Mutating a nanobody against an exosortase system-associated protein

The target was an exosortase system-associated protein of the TIGR04073 family from Methylococcaceae, possibly a single domain of it.

Target sequence: MKQFRTLTLATAFALMTLASGAQADSAQKFGRGLAGMTCGVLELPGNIVKETRAKGPIGIPVGLALGVGMIVTRELVGVYEFLTAPFPVPPGFRPILSPEYPWDYFK

Starting nanobody, numbered sequentially rather than by an antibody scheme: EVQLVESGGGQVETGGSLRLSCQASGSLFALMSTAWFRQRPGKEREFVATIAPVGVGPTYGSSVKGRFTISRDNAKSTVYLQMNSLKPEDTAVYYCYAGYYDDESWGQGTQVTVSS

The predicted pose of the binder on its target:
Amino acid sequence: MKQFRTLTLATAFALMTLASGAQADSAQKFGRGLAGMTCGVLELPGNIVKETRAKGPIGIPVGLALGVGMIVTRELVGVYEFLTAPFPVPPGFRPILSPEYPWDYFK
Amino acid sequence: EVQLVESGGGQVETGGSLRLSCQASGSLFALMSTAWFRQRPGKEREFVATIAPVGVGPTYGSSVKGRFTISRDNAKSTVYLQMNSLKPEDTAVYYCYAGYYDDESWGQGTQVTVSS
Repeated sequence: MKQFRTLTLATAFALMTLASGAQADSAQKFGRGLAGMTCGVLELPGNIVKETRAKGPIGIPVGLALGVGMIVTRELVGVYEFLTAPFPVPPGFRPILSPEYPWDYFK
Repeated sequence: EVQLVESGGGQVETGGSLRLSCQASGSLFALMSTAWFRQRPGKEREFVATIAPVGVGPTYGSSVKGRFTISRDNAKSTVYLQMNSLKPEDTAVYYCYAGYYDDESWGQGTQVTVSS
């Protein structure tokens, strides 16, 4: 077997591995968008928990204020990620929001 | 980082009205949740009012409900607190709050004094 055929097989395998990685990243972005669209209401209790842990009792009204705004943001970003899932925008299929999923506030 | 500057405070007679303004600097004001808090003399800071992004669904503290109105103007990046039927117990330093994500800012506070 000549070195040329070995390099061709290695190149084809590497390309298939890269394509599988991009497809998996696209699928993760799709699922993240769907989670944001369906579970965005969790931003309200999530931000209350986050702010109360950080600030004590005054964090309750602060978390309420932040949470109401974040429901809207999570829903809009969720729609964006869902509709643009096949495309690496932002580059690398990176999450736009932190926490990445609405339920992560409770972990 | 968002910078907040309050204005409109001062002295007013019981039953009078004032309008507080809070000017925000920076981008993304339209996405920020905004609120007013106050600190009465010798008391802890307390909640007054909040309004969600895009000006939907304001919420008020029980002691000010029906008398105070929060509003926002996204074109001017400003949040307002209209205070009507003022009482001496409304005397406090009023603080503007704006938050988005992990970014939050408090204003420097503006004094409101309601005299008898």

All structures and effects on binding described here are computer predictions, not laboratory measurements.

Design 1 put Y101F/D102Y into CDR3 of the starting nanobody, the first incumbent. Tyr101 had packed against target Met70, Leu97 and Ser98, with hydrogen bonds from its backbone to Lys50 and to the backbone of Ser98. Its neighbor Asp102 had formed a salt bridge with target Lys50. The variant was predicted to perform worse than the incumbent. It had no reliable binding pose, so its contacts could not be read. Losing the hydroxyl, the negative charge or both may have been responsible.

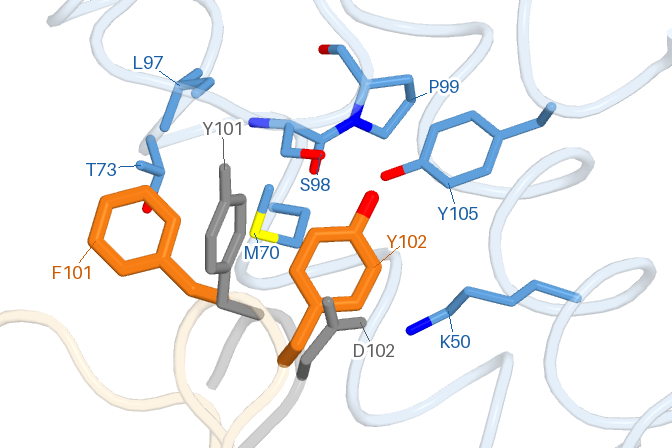
Y101F/D102Y near target Lys50, Met70, Leu97 and Ser98, with old side chains gray, new ones orange and target residues blue. Each close-up shows one of several predicted models, with close polar atoms joined by dashes; some don't hold up in repeat predictions, and the text doesn't count them.

Design 2, Y97G/Y101F/D102N, changed the same two positions along with CDR3 Tyr97, which had rested on target Val62 and Leu66. These mutations reduced predicted binding and left the pose uncertain. Glycine has no side chain to cover a hydrophobic patch, and asparagine resembles aspartate in shape but cannot form a salt bridge. Either could have mattered.

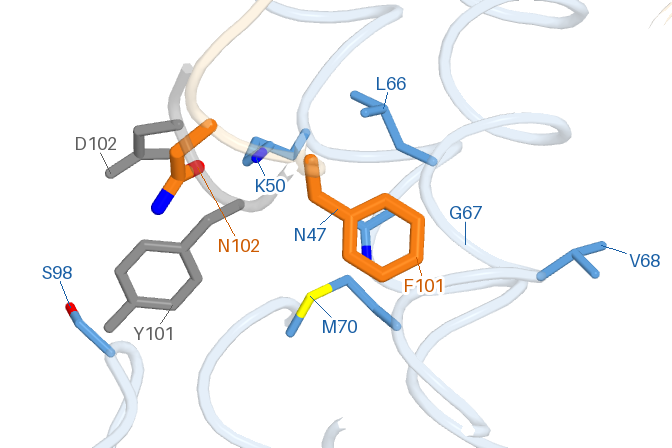
Y101F/D102N laid onto the incumbent's pose, near target Lys50, Met70 and Ser98.

Design 3 was T50R/D102T. Thr50 in CDR2 had only grazed target Ala65, while Asp102 had paired with target Lys50. Of the two designs, the better predicted binder was the incumbent. No dependable pose emerged. Arginine would bring a long, charged side chain to a nonpolar spot, and threonine would again remove the lysine's charged partner.

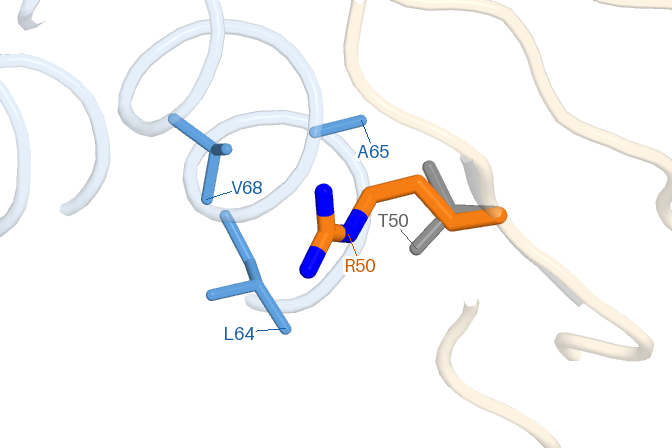
T50R laid onto the incumbent's pose, near target Leu64, Ala65 and Val68.

Design 4 combined S33M/D102F. Ser33 in CDR1 had sat against target Ala65 and hydrogen-bonded to the backbone of Ala65 and Gly69, and Asp102 had supplied the salt bridge. On this prediction, the pair would make binding weaker. The variant could not be placed with confidence. Both mutations exchanged a small polar group for hydrophobic bulk, plausibly sacrificing specific bonds without finding a pocket to fill.

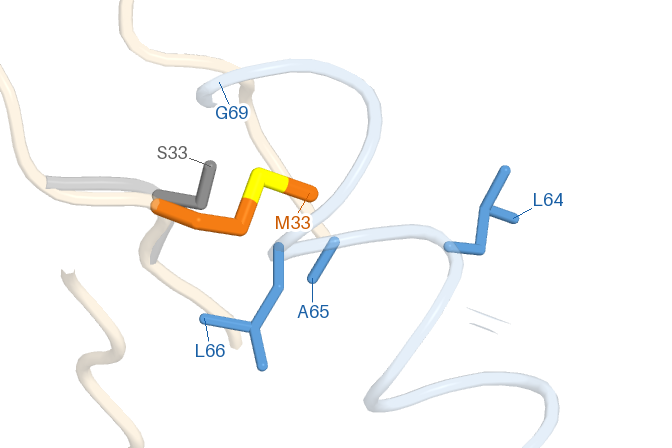
S33M laid onto the incumbent's pose, near target Ala65, Leu66 and Gly69.

Design 5, T50V/Y97L, altered the nanobody's light contact with target Ala65 and the ring lying over target Val62 and Leu66. The variant fared worse than the incumbent in the prediction, and its pose was unresolved. Valine is close to threonine in size and leucine is hydrophobic, so the cause was unclear. Perhaps leucine could not match the reach and flat face of tyrosine.

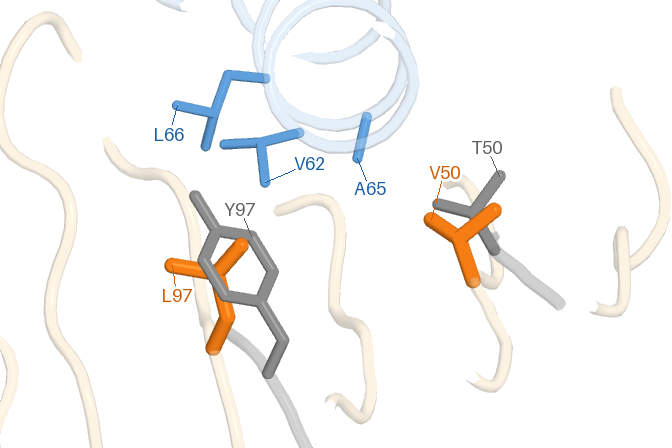
T50V/Y97L near target Val62, Ala65 and Leu66.

Design 6 introduced L31I/A52P/V54Y. Leu31 in CDR1 and Val54 in CDR2 had made no consistent contact, while Ala52 in CDR2 had packed against target Val68. Together the mutations boosted predicted binding, and this design became the incumbent.

Tyr54 now lay against target Val72 and hydrogen-bonded to Thr73, Pro52 kept the Val68 contact, and Ile31 brushed Met70. Elsewhere, nanobody Tyr100 gained target Met70, while framework Arg45 lost target Ile58. Tyrosine suits a helix surface where a nonpolar residue sits beside a hydroxyl, and proline may have stiffened the loop, but their contributions were not separated.

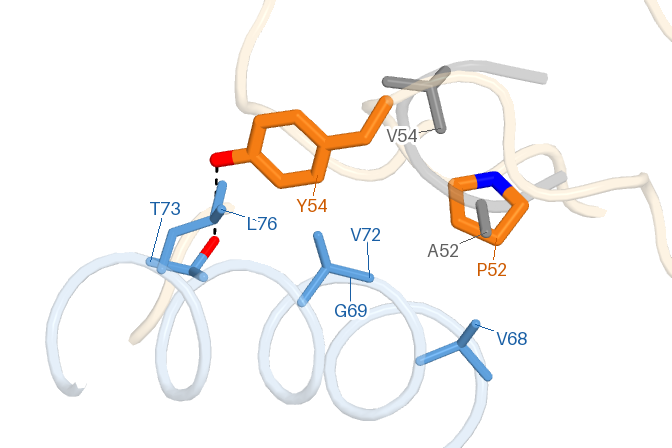
A52P/V54Y near target Val68, Val72, Thr73 and Leu76.

Design 7 added T50W/Y100V. In the new incumbent, Thr50 had packed against target Ala65, and CDR3 Tyr100 against target Met70 and Thr73. The incumbent was by far the better predicted binder of the two. The variant had no trustworthy pose. Tryptophan may have been too large for the space beside Ala65, and valine too short to cover what the ring had covered.

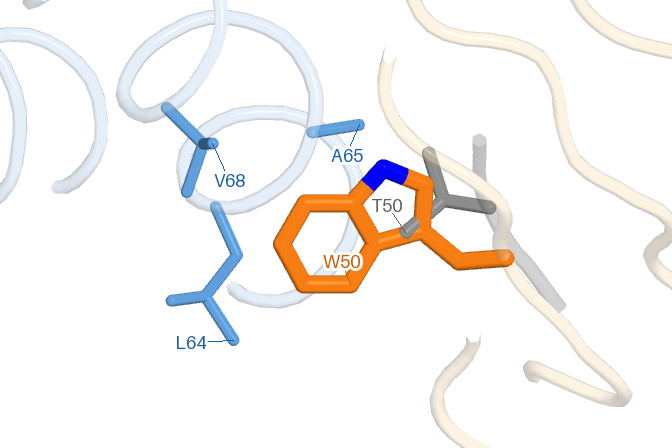
T50W near target Leu64, Ala65 and Val68.

Design 8 was Y100F/Y101T. Tyr100 had covered target Met70 and Thr73, while Tyr101 had touched target Met70, Leu97 and Ser98 and bonded through its backbone to Lys50. On this prediction, the pair would make binding much stronger, and both mutations were carried forward.

Phe100 retained both contacts, suggesting that the ring did not need its hydroxyl. Thr101 kept Met70 and the backbone bond but gave up Leu97 and Ser98. The contacts do not explain so large a gain, although a smaller residue at 101 may have let CDR3 settle more comfortably.

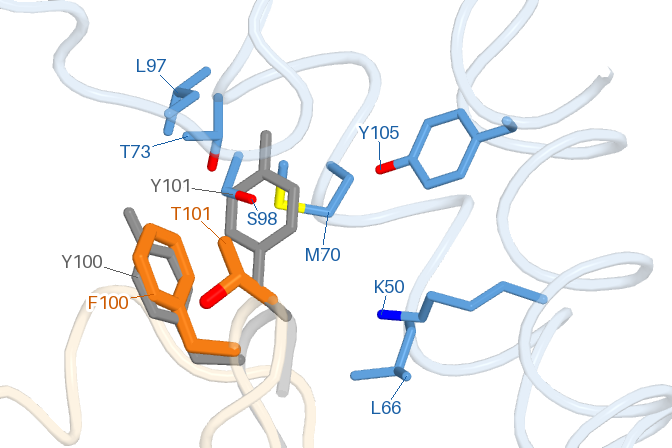
Y100F/Y101T near target Lys50, Met70, Thr73, Leu97 and Ser98.

Design 9, P52H/E104N, replaced the proline on target Val68 and CDR3 Glu104, which had formed a salt bridge with target Lys55 while lying near the like-charged Glu51. The variant was predicted to perform far worse than the incumbent, with no credible pose. Histidine may have crowded Val68. Asparagine would relieve any repulsion from Glu51, but at the price of the salt bridge.

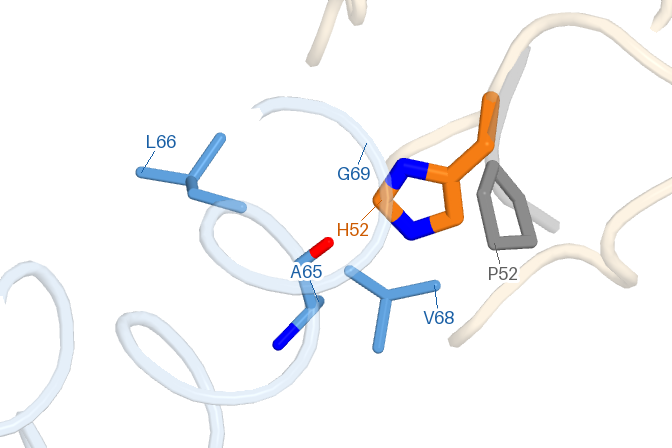
P52H near target Ala65, Val68 and Gly69.

Design 10 carried Y54H/Y97D/D102I. Tyr54 had packed on target Val72, Thr73 and Leu76 and hydrogen-bonded to Thr73. Tyr97 had covered target Val62 and Leu66, and Asp102 had paired with target Lys50. These mutations sharply reduced modelled binding and left the pose undetermined. A likely reason was mismatched chemistry: a smaller ring at 54, a charge against a hydrophobic patch, and a hydrocarbon opposite a lysine.

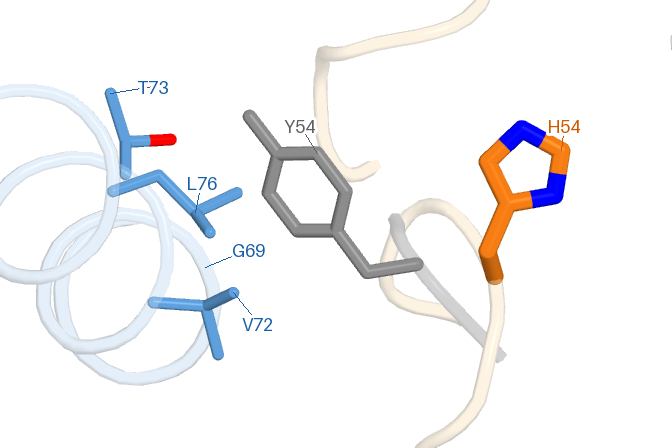
Y54H laid onto the incumbent's pose, near target Val72, Thr73 and Leu76.

Design 11 was S33W/P52F. Ser33 had hydrogen-bonded to the backbone of target Ala65, and Pro52 had leaned on target Val68. Between the two designs, the prediction strongly favored the incumbent. No convincing pose was found. The small residues on this face of the helix allow a close approach, which large aromatic rings would probably obstruct.

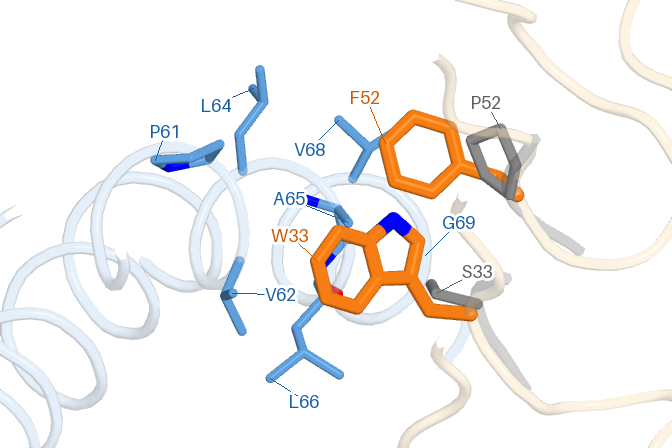
S33W/P52F laid onto the incumbent's pose, near target Ala65, Val68 and Gly69.

Design 12 combined A35R/F100L/T101L. Ala35 in CDR1 had barely reached target Ala65. Phe100 had packed on target Met70 and Thr73, and Thr101 had touched Met70 and made the backbone bond to target Lys50. Binding was expected to be much weaker, and the pose was unreliable. Arginine may have buried a charge in a tight space, while the leucines removed a ring and a polar side chain.

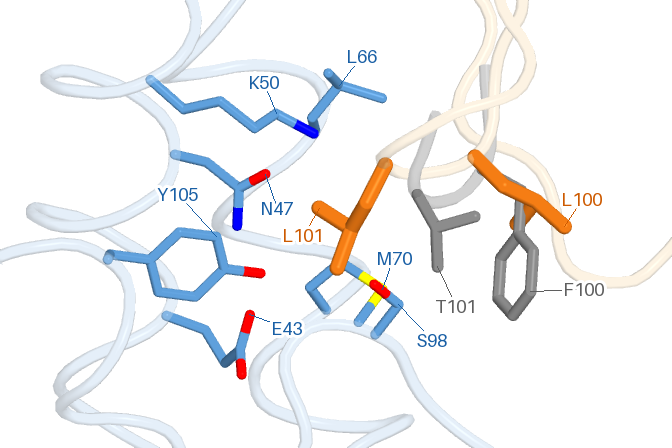
F100L/T101L laid onto the incumbent's pose, near target Lys50, Met70 and Ser98.

Design 13 made P53L/E104D. Pro53 in CDR2 had nestled against target Gly69, and Glu104 had bridged to target Lys55 close to Glu51. The variant did far worse than the incumbent in the prediction. Asp104 kept both charge interactions, whereas Leu53 only skimmed Gly69 and Thr73. This points tentatively to the proline, whose compact ring can fit where a glycine leaves the helix exposed, though a cost from the shorter acid was not excluded.

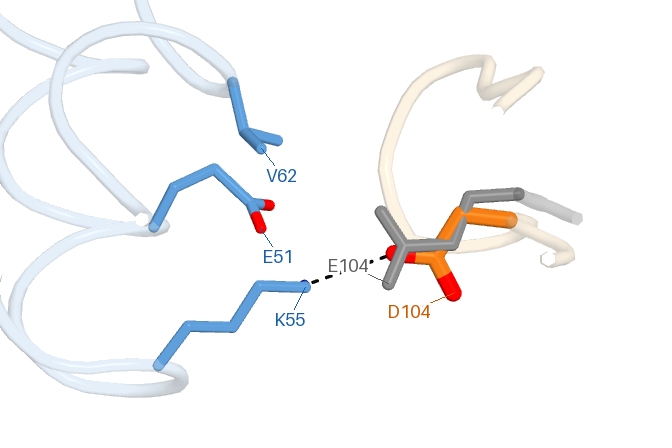
E104D near target Glu51, Lys55 and Val62.

Design 14 was Y97R/F100Y/D102E. Tyr97 had engaged target Val62 and Leu66, Phe100 target Met70 and Thr73, and Asp102 target Lys50. The mutations lowered predicted binding, and the nanobody adopted a different pose. Arg97 made no lasting contact, Tyr100 just touched target Ser98, and Glu102 hydrogen-bonded to Ser98 instead of pairing with Lys50. Since earlier designs had held the original pose with Tyr100, the arginine or the longer acid seemed the likelier cause.

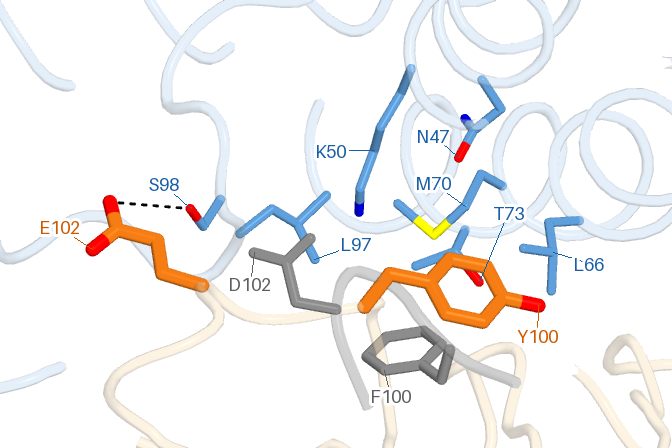
F100Y/D102E near target Lys50, Met70, Thr73 and Ser98.

Design 15, G99L/F100L, changed adjacent CDR3 residues. Gly99 had lightly touched target Leu66, and Phe100 had lain across target Met70 and Thr73. The better predicted binder was the incumbent, by a wide margin. The variant lacked a well-defined pose. A side chain at 99 may have clashed or restricted the loop, and leucine at 100 may have covered less surface than the ring.

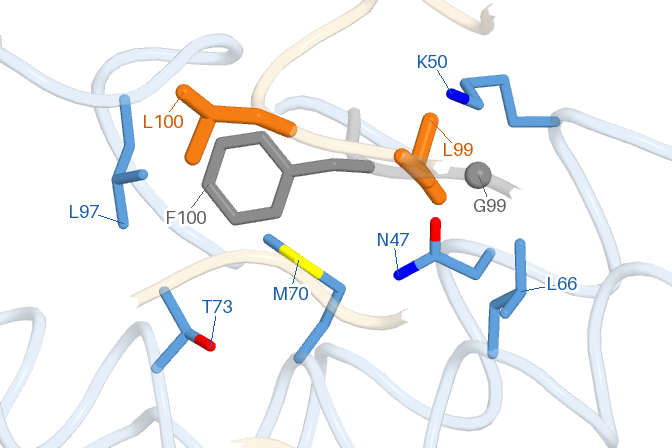
G99L/F100L near target Leu66, Met70 and Thr73.

Design 16 tried T50L/D102W, replacing the threonine on target Ala65 and the aspartate paired with target Lys50. On this prediction, the change would make binding far weaker. Leu50 packed against target Leu64 and Ala65, and Trp102 against target Leu97, but the salt bridge was gone. The extra hydrophobic contact apparently did not repay the lost charge pair or any strain from the added bulk.

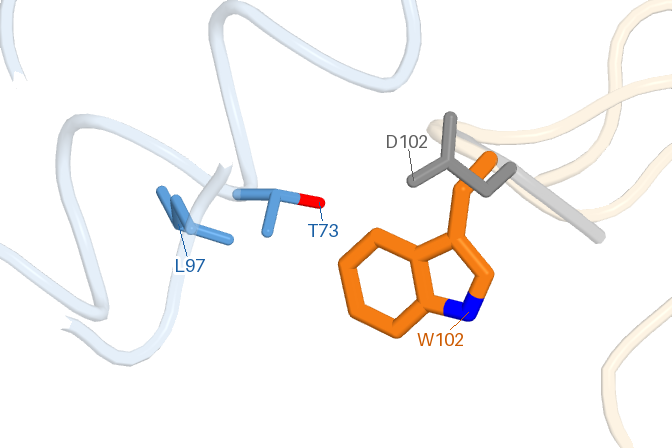
D102W near target Thr73 and Leu97, with the incumbent laid onto the variant's pose.

Design 17 was P52V/Y54R. Pro52 had touched target Val68, while Tyr54 had spanned target Val72, Thr73 and Leu76 and hydrogen-bonded to Thr73. The variant was computed to perform far worse than the incumbent. Val52 reached both Val68 and Gly69, but nanobody Pro53 lost Gly69, and Arg54 merely grazed Val72. Arginine seemed a poor match for this largely nonpolar patch, and valine may also have shifted the loop.

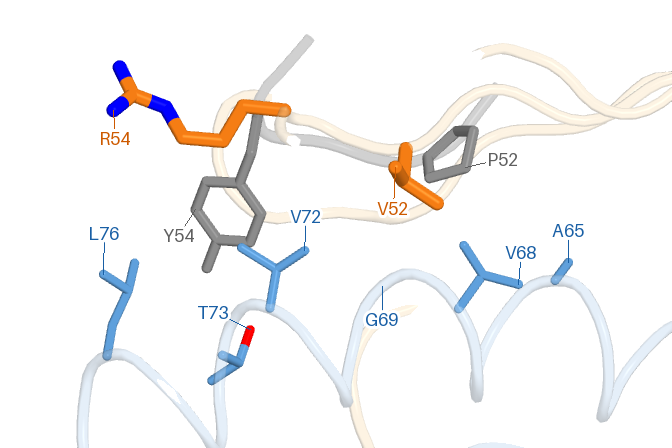
P52V/Y54R near target Val68, Gly69, Val72, Thr73 and Leu76.

Design 18 introduced M32Y/T101N. Met32 in CDR1 had made no regular contact, and Thr101 had packed on target Met70 with its backbone bonded to target Lys50. The pair improved predicted binding and was kept.

Asn101 preserved those contacts, reached target Leu97 and Ser98, and hydrogen-bonded to the backbone of Ser98. Nanobody Asp102 also gained a hydrogen bond to Ser98, while Tyr97 lost target Leu66. An amide is well suited to exposed loop backbone, which may explain the gain. Tyr32 still made no consistent contact, although an indirect effect remained possible.

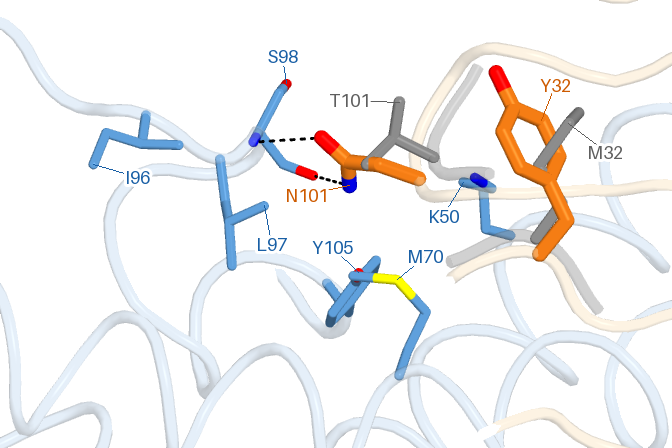
M32Y/T101N with target Lys50, Met70, Leu97 and Ser98.

Design 18 was the best overall. It carried L31I/M32Y/A52P/V54Y/Y100F/Y101N relative to the starting nanobody and was predicted to bind far better, with a confidently modelled interface.

Final sequence: EVQLVESGGGQVETGGSLRLSCQASGSLFAIYSTAWFRQRPGKEREFVATIPPYGVGPTYGSSVKGRFTISRDNAKSTVYLQMNSLKPEDTAVYYCYAGFNDDESWGQGTQVTVSS

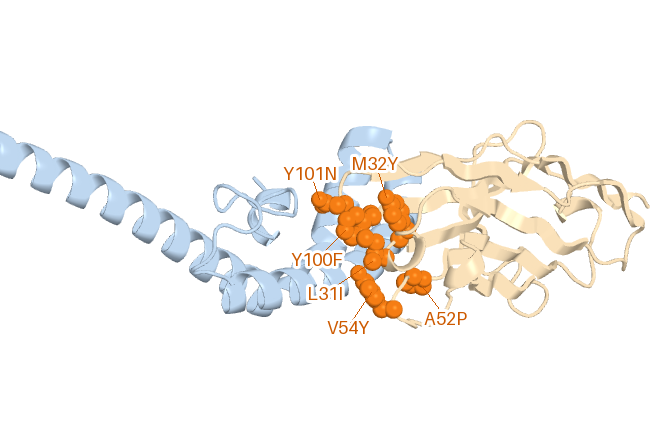
The final complex, with the target pale blue, the nanobody pale orange and the side chains that differ from the start shown as orange spheres.

For this target, the predictions favored a close fit along the largely hydrophobic helical surface from Ile58 to Leu76. Nanobody framework residues Phe37, Phe47 and Trp106, together with Tyr97, covered the end formed by target Ile58, Pro61 and Val62. Opposite target Ala65, Val68 and Gly69, compact side chains were preferred: serine at 33 for its hydrogen bond to the backbone, threonine at 50, and prolines at 52 and 53. Farther along, the predictions favored rings, with phenylalanine at 100 over target Met70 and Thr73, and tyrosine at 54 to cover Val72 and Leu76 while bonding to Thr73.

At the polar edge, they favored a modest polar side chain at nanobody position 101, especially asparagine reaching the backbone of target Ser98, along with aspartate at 102 for target Lys50 and an acid at 104 for target Lys55. Designs fared worse when they added bulk at 33, 35, 50, 53 or 99, put histidine or phenylalanine at 52, replaced the rings at 54, 97 or 100 with aliphatic or charged residues, or gave up Asp102. Every design changed several residues at once, so these preferences are inferences from combinations, and whether any of the designs really binds is unknown.